The starting design was a 90-residue helical minibinder that laid its second and third helices across the strands and adjoining loops of its target, large ribosomal subunit protein eL31 from Saccharolobus islandicus.

Target sequence: MKEKDNFEMVINLRKIKTGKRTGRSKRAVKFVRKIVARHFNADKVVIDPLLAKSISKNGNDKVVSKVRVVVSKVGEKIYLVRLAIKSR

Starting design: HGKPLSDEEMDRMMAEMEREVFRAAREKGARGGYQAFRELMNERAKRIIKAAGDDEEALARQLRILADHFQRLREKLDRLIEELEREANQ

In silico complex, binder last:
Amino acid sequence: MKEKDNFEMVINLRKIKTGKRTGRSKRAVKFVRKIVARHFNADKVVIDPLLAKSISKNGNDKVVSKVRVVVSKVGEKIYLVRLAIKSR
Amino acid sequence: HGKPLSDEEMDRMMAEMEREVFRAAREKGARGGYQAFRELMNERAKRIIKAAGDDEEALARQLRILADHFQRLREKLDRLIEELEREANQ
């Protein structure tokens, strides 16, 4: 019986930063969705708009290199991804 | 063009879930309570997703509200189960 419905993880966006500039922010968000979907074997991953904004806070073609997220299970194979609260 | 759930519909949905989960816990103990929690969590999330359609902001907002409710409900369920098990051991 699992106690935890919220999981923290760090997602490395280095590969997105070194790729094509056009659409970089959008690709970064898609990458986050993909990584979470694979890790949790998810059918649906919903990205919190605040997280998407955080990834591109330095501009649409300048994404952060890493992002710490909280992944909340909201249903069977359904997850919500939010920006982690700063704790360090 | 979906029509996201209203605030009133969201409130009713969450209240119904709480009642059903607590009933399952009282009737079937820990296993029943946590199983109902998981099943109803899934149904409620799917309902929000279906209603929101392409409205990504409503979807994320309502799932955030639901996730916060799940966390609080889980804590209440844990306490109820602990109390029921304590009473059974007296």

All structures and outcomes here are computed predictions, plausible but not verified by measurement.

From the binder's second helix, Met41 rested on target Val74 and Gly75, Asn42 hydrogen-bonded to the backbone of target Glu76, and Ile49 lay against target Lys44 and Ile78. From the third, Leu59, Ala60, Leu63 and Phe70 covered target Val46, Pro49 and Val74. Binder Arg64, Asp68 and Arg74 formed salt bridges with target Asp48, Arg82 and Asp5, respectively.

The first step, Asn42His, gave a poorer predicted binder than the start. Histidine kept the hydrogen bond to target Glu76 but lost contact with Gly75, perhaps because its ring fitted this loop less well. Binder Arg74 also lost its salt bridge to target Asp5.

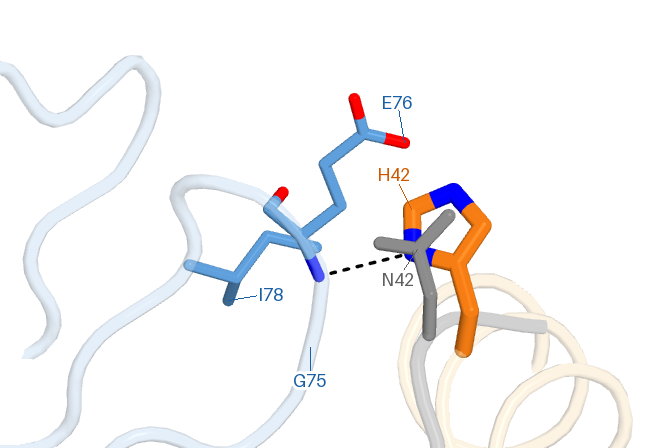
Asn42His, with the old side chain in gray, the new one in orange, and target Gly75, Glu76 and Ile78 in blue. The close-ups each come from a single predicted structure, whose polar contacts are dashed; only those that persist from model to model count as bonds in the text.

The next step combined Met41Arg, Lys46Leu and Gln62Asn, and predicted affinity increased. Arg41 stayed against target Val74 and added a salt bridge to Asp5, despite the nearby positive charge of target Lys73. Leu46 settled onto target Ile78, which the lysine had only grazed, while Asn62 made no lasting contact. This step alone could not apportion the credit, and all three changes were carried forward.

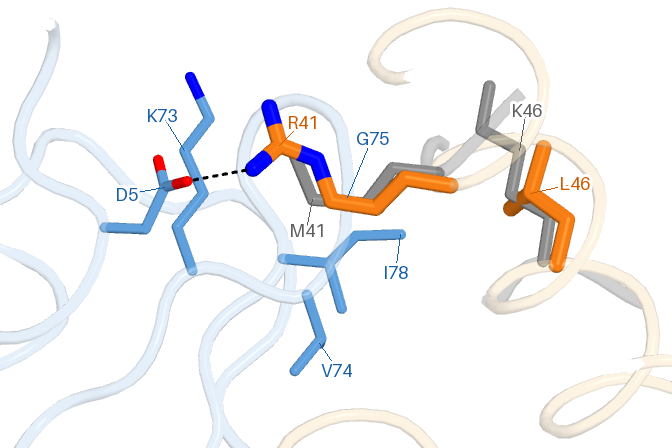
Met41Arg and Lys46Leu beside target Asp5, Lys73, Val74, Gly75 and Ile78.

Ala45Met, in the second helix, sharply decreased predicted affinity. Methionine pressed against target Val74 and Ile78, which alanine had only brushed, but binder Phe70 lost its hold on Val74. Although polar contacts appeared elsewhere, the larger side chain may have crowded a closely fitting part of the interface.

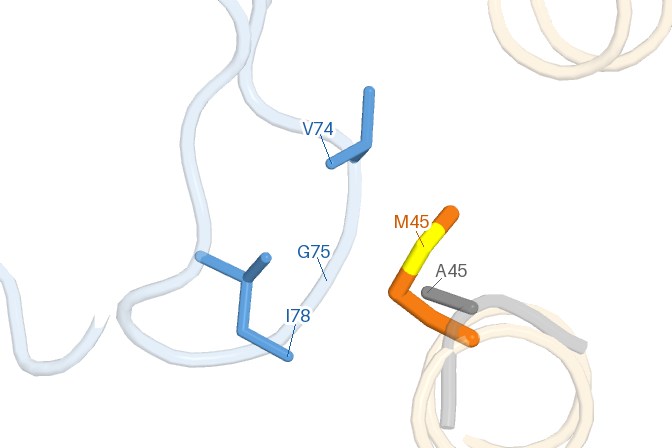
Ala45Met with target Val74, Gly75 and Ile78.

Phe22Leu, Lys28Arg and Glu57Val together left predicted affinity about the same and were not kept. The first two lay in the first helix, off the interface, and Val57 gave up only a glancing contact with target Pro49. A new salt bridge between binder Glu82 and target Lys2 brought no net benefit.

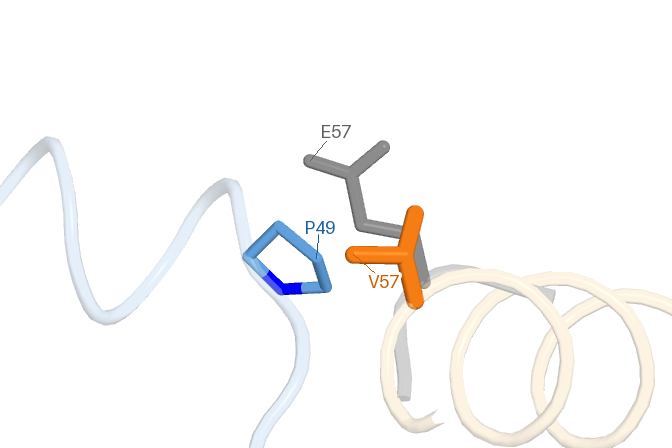
Glu57Val near target Pro49.

With His1Met, Gly2Lys and Arg41Met, the design became a much poorer predicted binder. The binder's first two residues engaged the target neither before nor after. Met41 still touched target Val74 but could not pair with Asp5, a likely contributor, though the contacts did not explain the size of the drop.

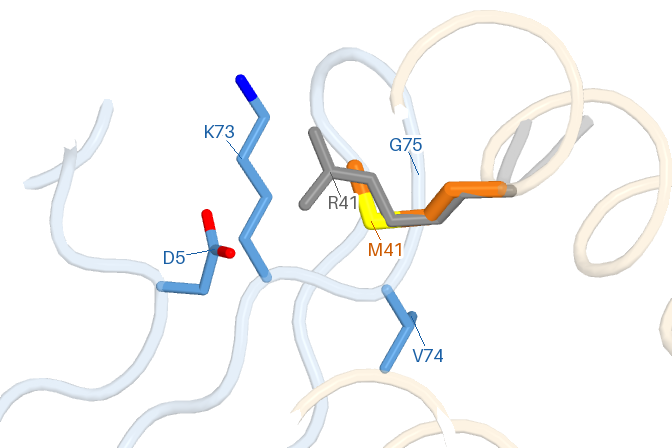
Arg41Met with target Asp5, Lys73, Val74 and Gly75.

Lys28Arg, Arg31Glu and Leu66Ala increased predicted affinity, and this became the best design so far. None of these positions had a steady contact with the target in either form, so the interface offered no explanation. An effect on how the binder's own helices fitted together was possible.

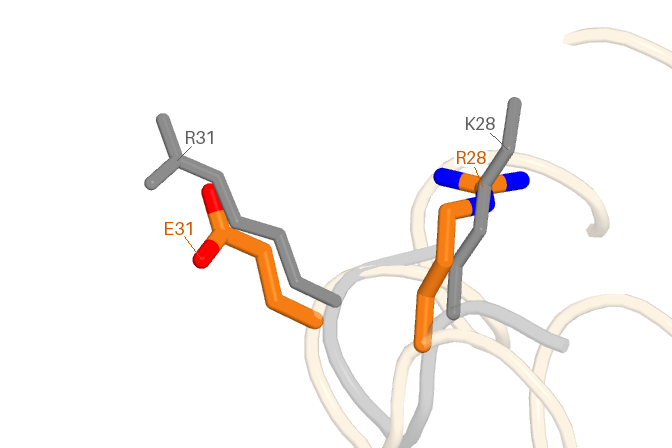
Lys28Arg and Arg31Glu, with no target residue near enough to draw.

Combining Arg41Met, Phe70Arg and Asp78Glu caused a large decrease in predicted affinity, and the binder sat differently on the target. Met41 lost the link to target Asp5, and Glu78 the link to target Lys2. Position 70 exchanged its nonpolar contact with target Val74 for a salt bridge to Asp48, close to the like charge of target Arg82. Removing several anchors at once probably let the binder shift.

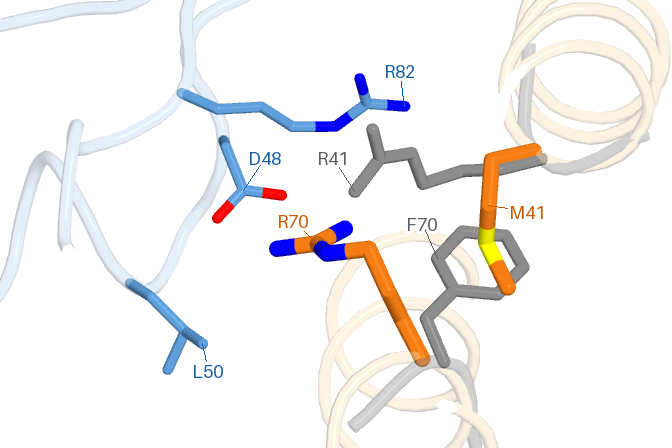
Arg41Met and Phe70Arg, with the old binder laid onto the new pose, near target Asp48, Leu50 and Arg82.

A step with Arg41Met, Asp55Asn and His69Glu produced a poorer predicted binder. Binder positions 55 and 69 stayed out of steady contact, while position 41 again lost its salt bridge to target Asp5. A new pairing of binder Arg74 with target Glu3 apparently did not compensate.

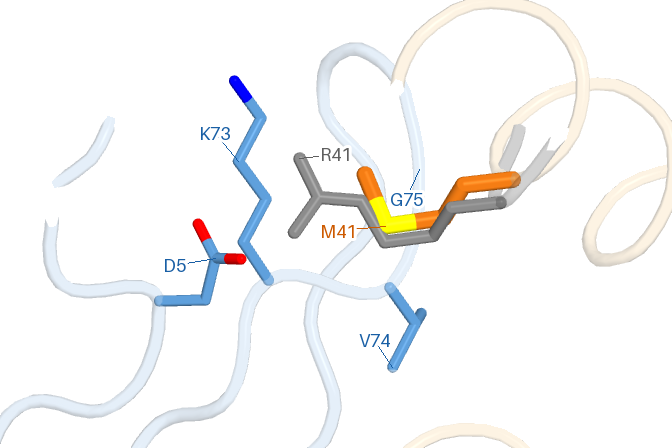
Arg41Met beside target Asp5, Lys73, Val74 and Gly75.

Gly32Ala made no real difference to predicted affinity and was set aside. Alanine generally suits a helix better than glycine, but neither engaged the target here, and a new hydrogen bond from binder Tyr34 to target Lys2 gave no evident advantage.

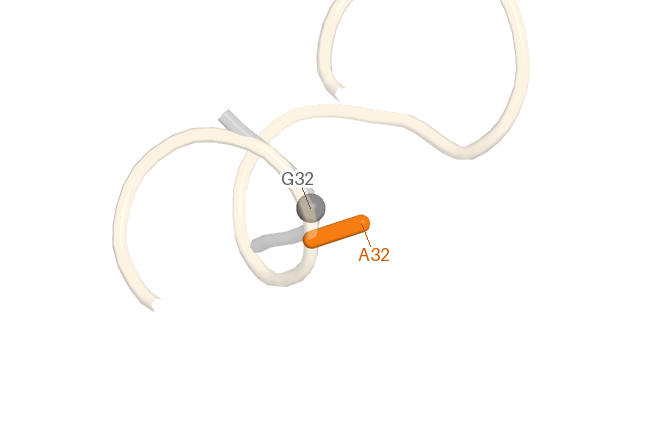
Gly32Ala, with no target residue close enough to show.

When Arg41Met was made alone, predicted affinity decreased. Methionine preserved the contact with target Val74 and removed the like-charge approach to Lys73, but gave up the salt bridge to Asp5. This isolated the benefit of arginine, and suggested that its attraction to the aspartate outweighed any repulsion from the lysine.

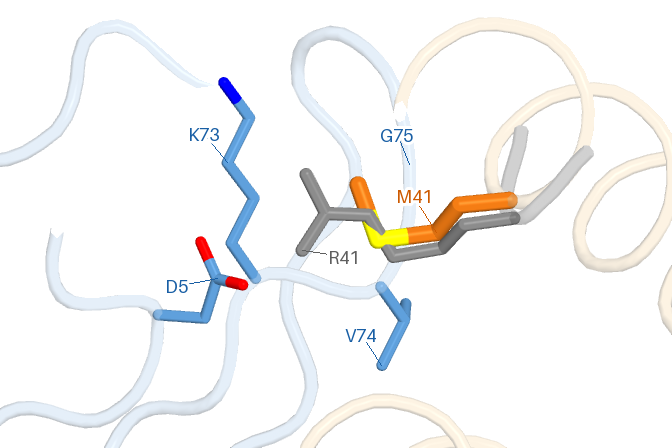
Arg41Met among target Asp5, Lys73, Val74 and Gly75.

Asp11Glu, Phe22Leu and Gly32Ala yielded a comparable predicted binder and were not adopted. All were fairly conservative changes at positions with no steady target contact, which probably explained the tolerance.

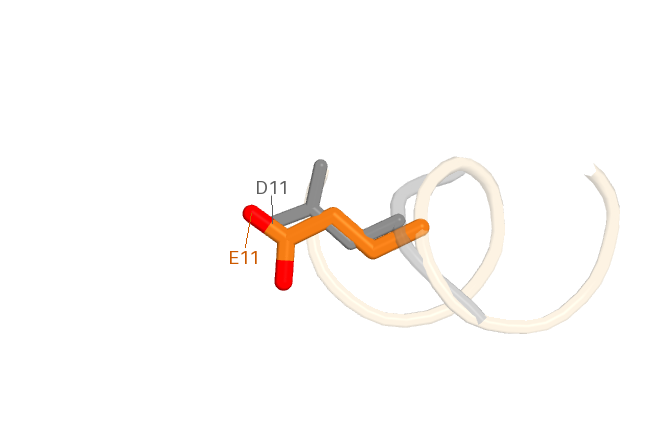
Asp11Glu, with no target residue within drawing range.

After Arg38Tyr, predicted affinity was essentially unchanged. Arginine had only skimmed target Glu3, whereas tyrosine lay against it and hydrogen-bonded to its backbone. Other contacts formed with the target's first residues, while binder Leu63 left target Leu80. Contacts with a possibly mobile chain end may be worth little, and Arg38 stayed.

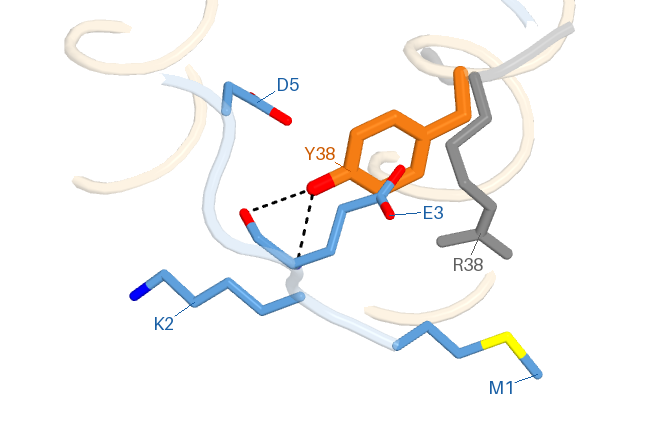
Arg38Tyr with target Met1, Lys2, Glu3 and Asp5.

Arg28Lys, Gly32Ala and Ile65Thr also left predicted affinity level with the best design so far, which was retained. None of the three held a contact with the target before or after.

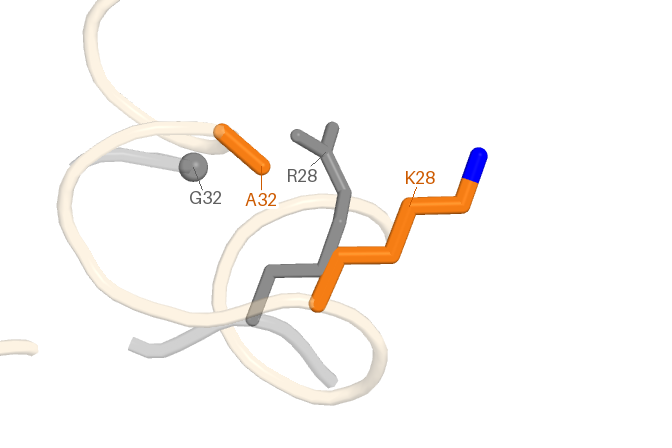
Arg28Lys and Gly32Ala, with no target residue near enough to appear.

The step with Arg64Tyr, Ala67Trp and Arg74Lys had little net effect on predicted affinity and was not kept. Trp67 reached much further than alanine, meeting target Asn6, Ser72 and Val74 and hydrogen-bonding to the Asp5 backbone. Tyr64 stayed against target Arg82 without the salt bridge to Asp48, and Lys74 lost arginine's bonds to target Glu3 and Asp5. Gains and losses may have cancelled.

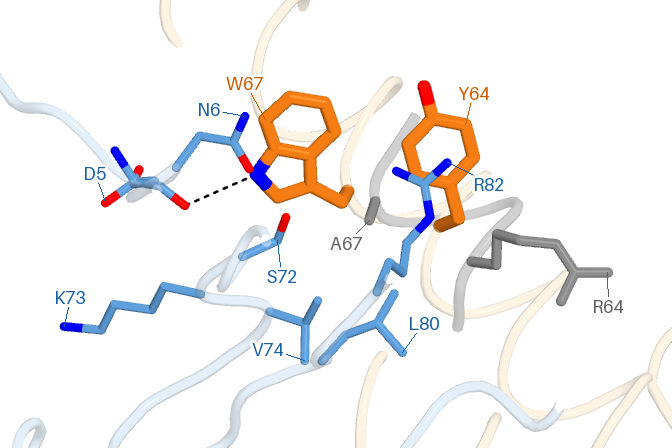
Ala67Trp and Arg64Tyr with target residues including Asp5, Asn6, Ser72, Val74 and Arg82.

Arg41Asn, Leu63Tyr and Arg74Lys made a far poorer predicted binder, one that could not be placed reliably on the target. The changes removed both arginines that had paired with target Asp5 and put a bulky ring where leucine had fitted against target Val46 and Leu80. Either could have mattered, but the new contacts were too uncertain to interpret.

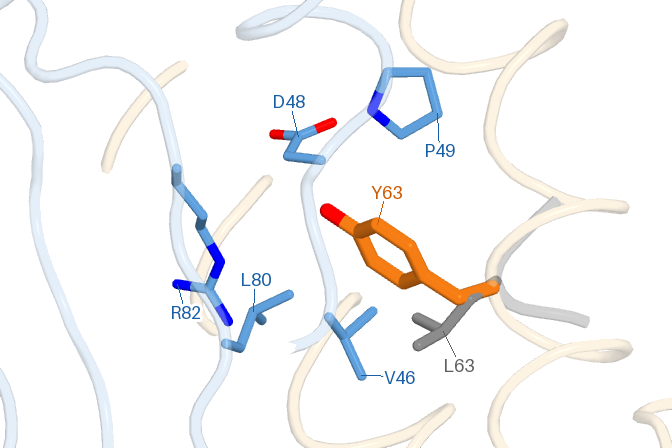
Leu63Tyr, with the old binder laid onto the new pose, near target Val46, Asp48, Pro49, Leu80 and Arg82.

Arg64Ala increased predicted affinity and was carried forward. Arginine had formed a salt bridge with target Asp48 while lying against Arg82, whereas alanine only brushed target Leu80 and Arg82. Lost contacts alone did not explain the gain. One possibility was that holding a long, positive side chain beside the target's arginine had cost more than the salt bridge returned.

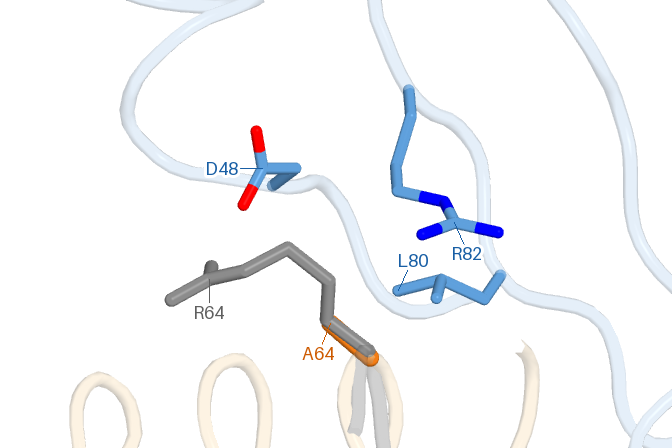
Arg64Ala with target Asp48, Leu80 and Arg82.

Made on this new background, Arg41Met again decreased predicted affinity. The contact with target Val74 survived and the salt bridge to Asp5 did not, as before. Binder Asn42 also slipped from target Gly75, and binder Arg74 lost its hydrogen bond to target Glu3.

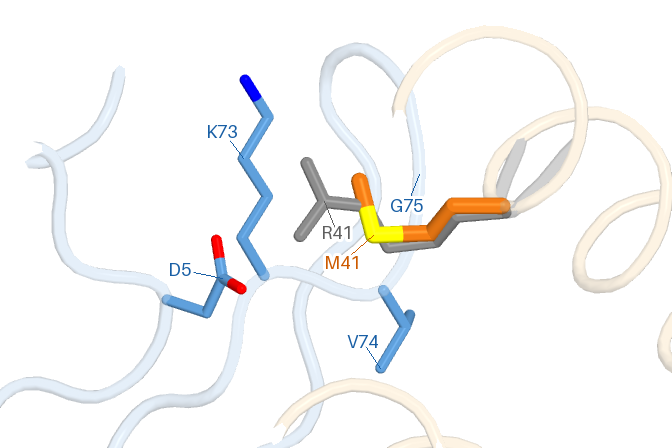
Arg41Met next to target Asp5, Lys73, Val74 and Gly75.

Asn42Arg resulted in a poorer predicted binder. Arginine made only faint contact with target Val74, Gly75 and Glu76, losing the backbone hydrogen bond and forming no salt bridge with the glutamate. Together with the histidine result, this suggested that the loop suits a compact polar side chain.

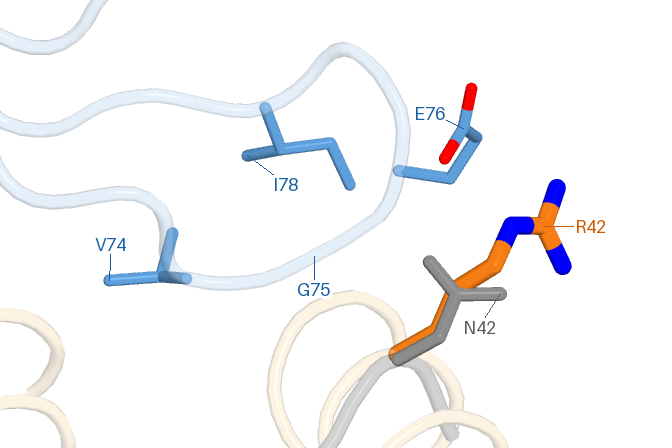
Asn42Arg with target Val74, Gly75, Glu76 and Ile78.

The best design overall came from the Arg64Ala step and was a far better predicted binder than the start, with a confidently modelled interface. It carried Lys28Arg, Arg31Glu, Met41Arg, Lys46Leu, Gln62Asn, Arg64Ala and Leu66Ala.

Final design: HGKPLSDEEMDRMMAEMEREVFRAARERGAEGGYQAFRELRNERALRIIKAAGDDEEALARNLAIAADHFQRLREKLDRLIEELEREANQ

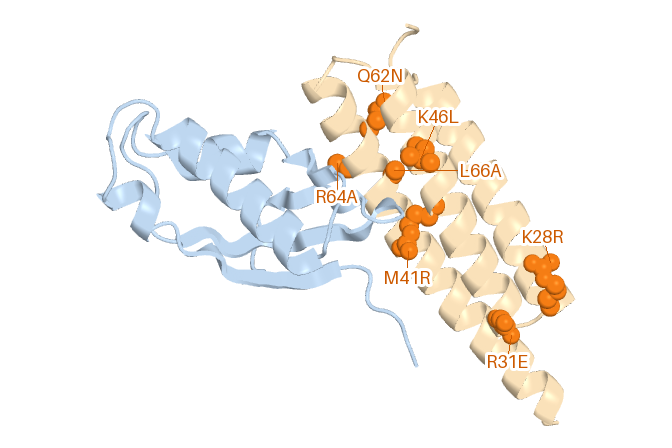
The whole final complex, with the target in pale blue, the binder in pale orange and side chains that differ from the start as orange spheres.

For this target, the predictions favor a binder with a nonpolar centre and well-placed polar anchors. The best supported anchors are binder Arg41, which reaches target Asp5 while resting on Val74, and binder Asn42, which fits against target Gly75 and bonds to the Glu76 backbone. Binder Ile49, Leu59, Ala60, Leu63 and Phe70 cover the surface around target Val46, Pro49, Val74 and Ile78, while binder Asp68 and Arg74 pair with target Arg82 and Asp5, although none of these was changed alone. Small side chains are favored at binder positions 45 and 64, where alanine did better than methionine and arginine, respectively.

The predictions argue against removing the charge at binder position 41, enlarging 42 or 45, or replacing the arginine at 41 along with nonpolar residues of the third helix. They showed little reward for extra contacts with the target's first few residues, and they favor judging each salt bridge by its surroundings, since the one at position 41 was worth keeping and the one at 64 was not.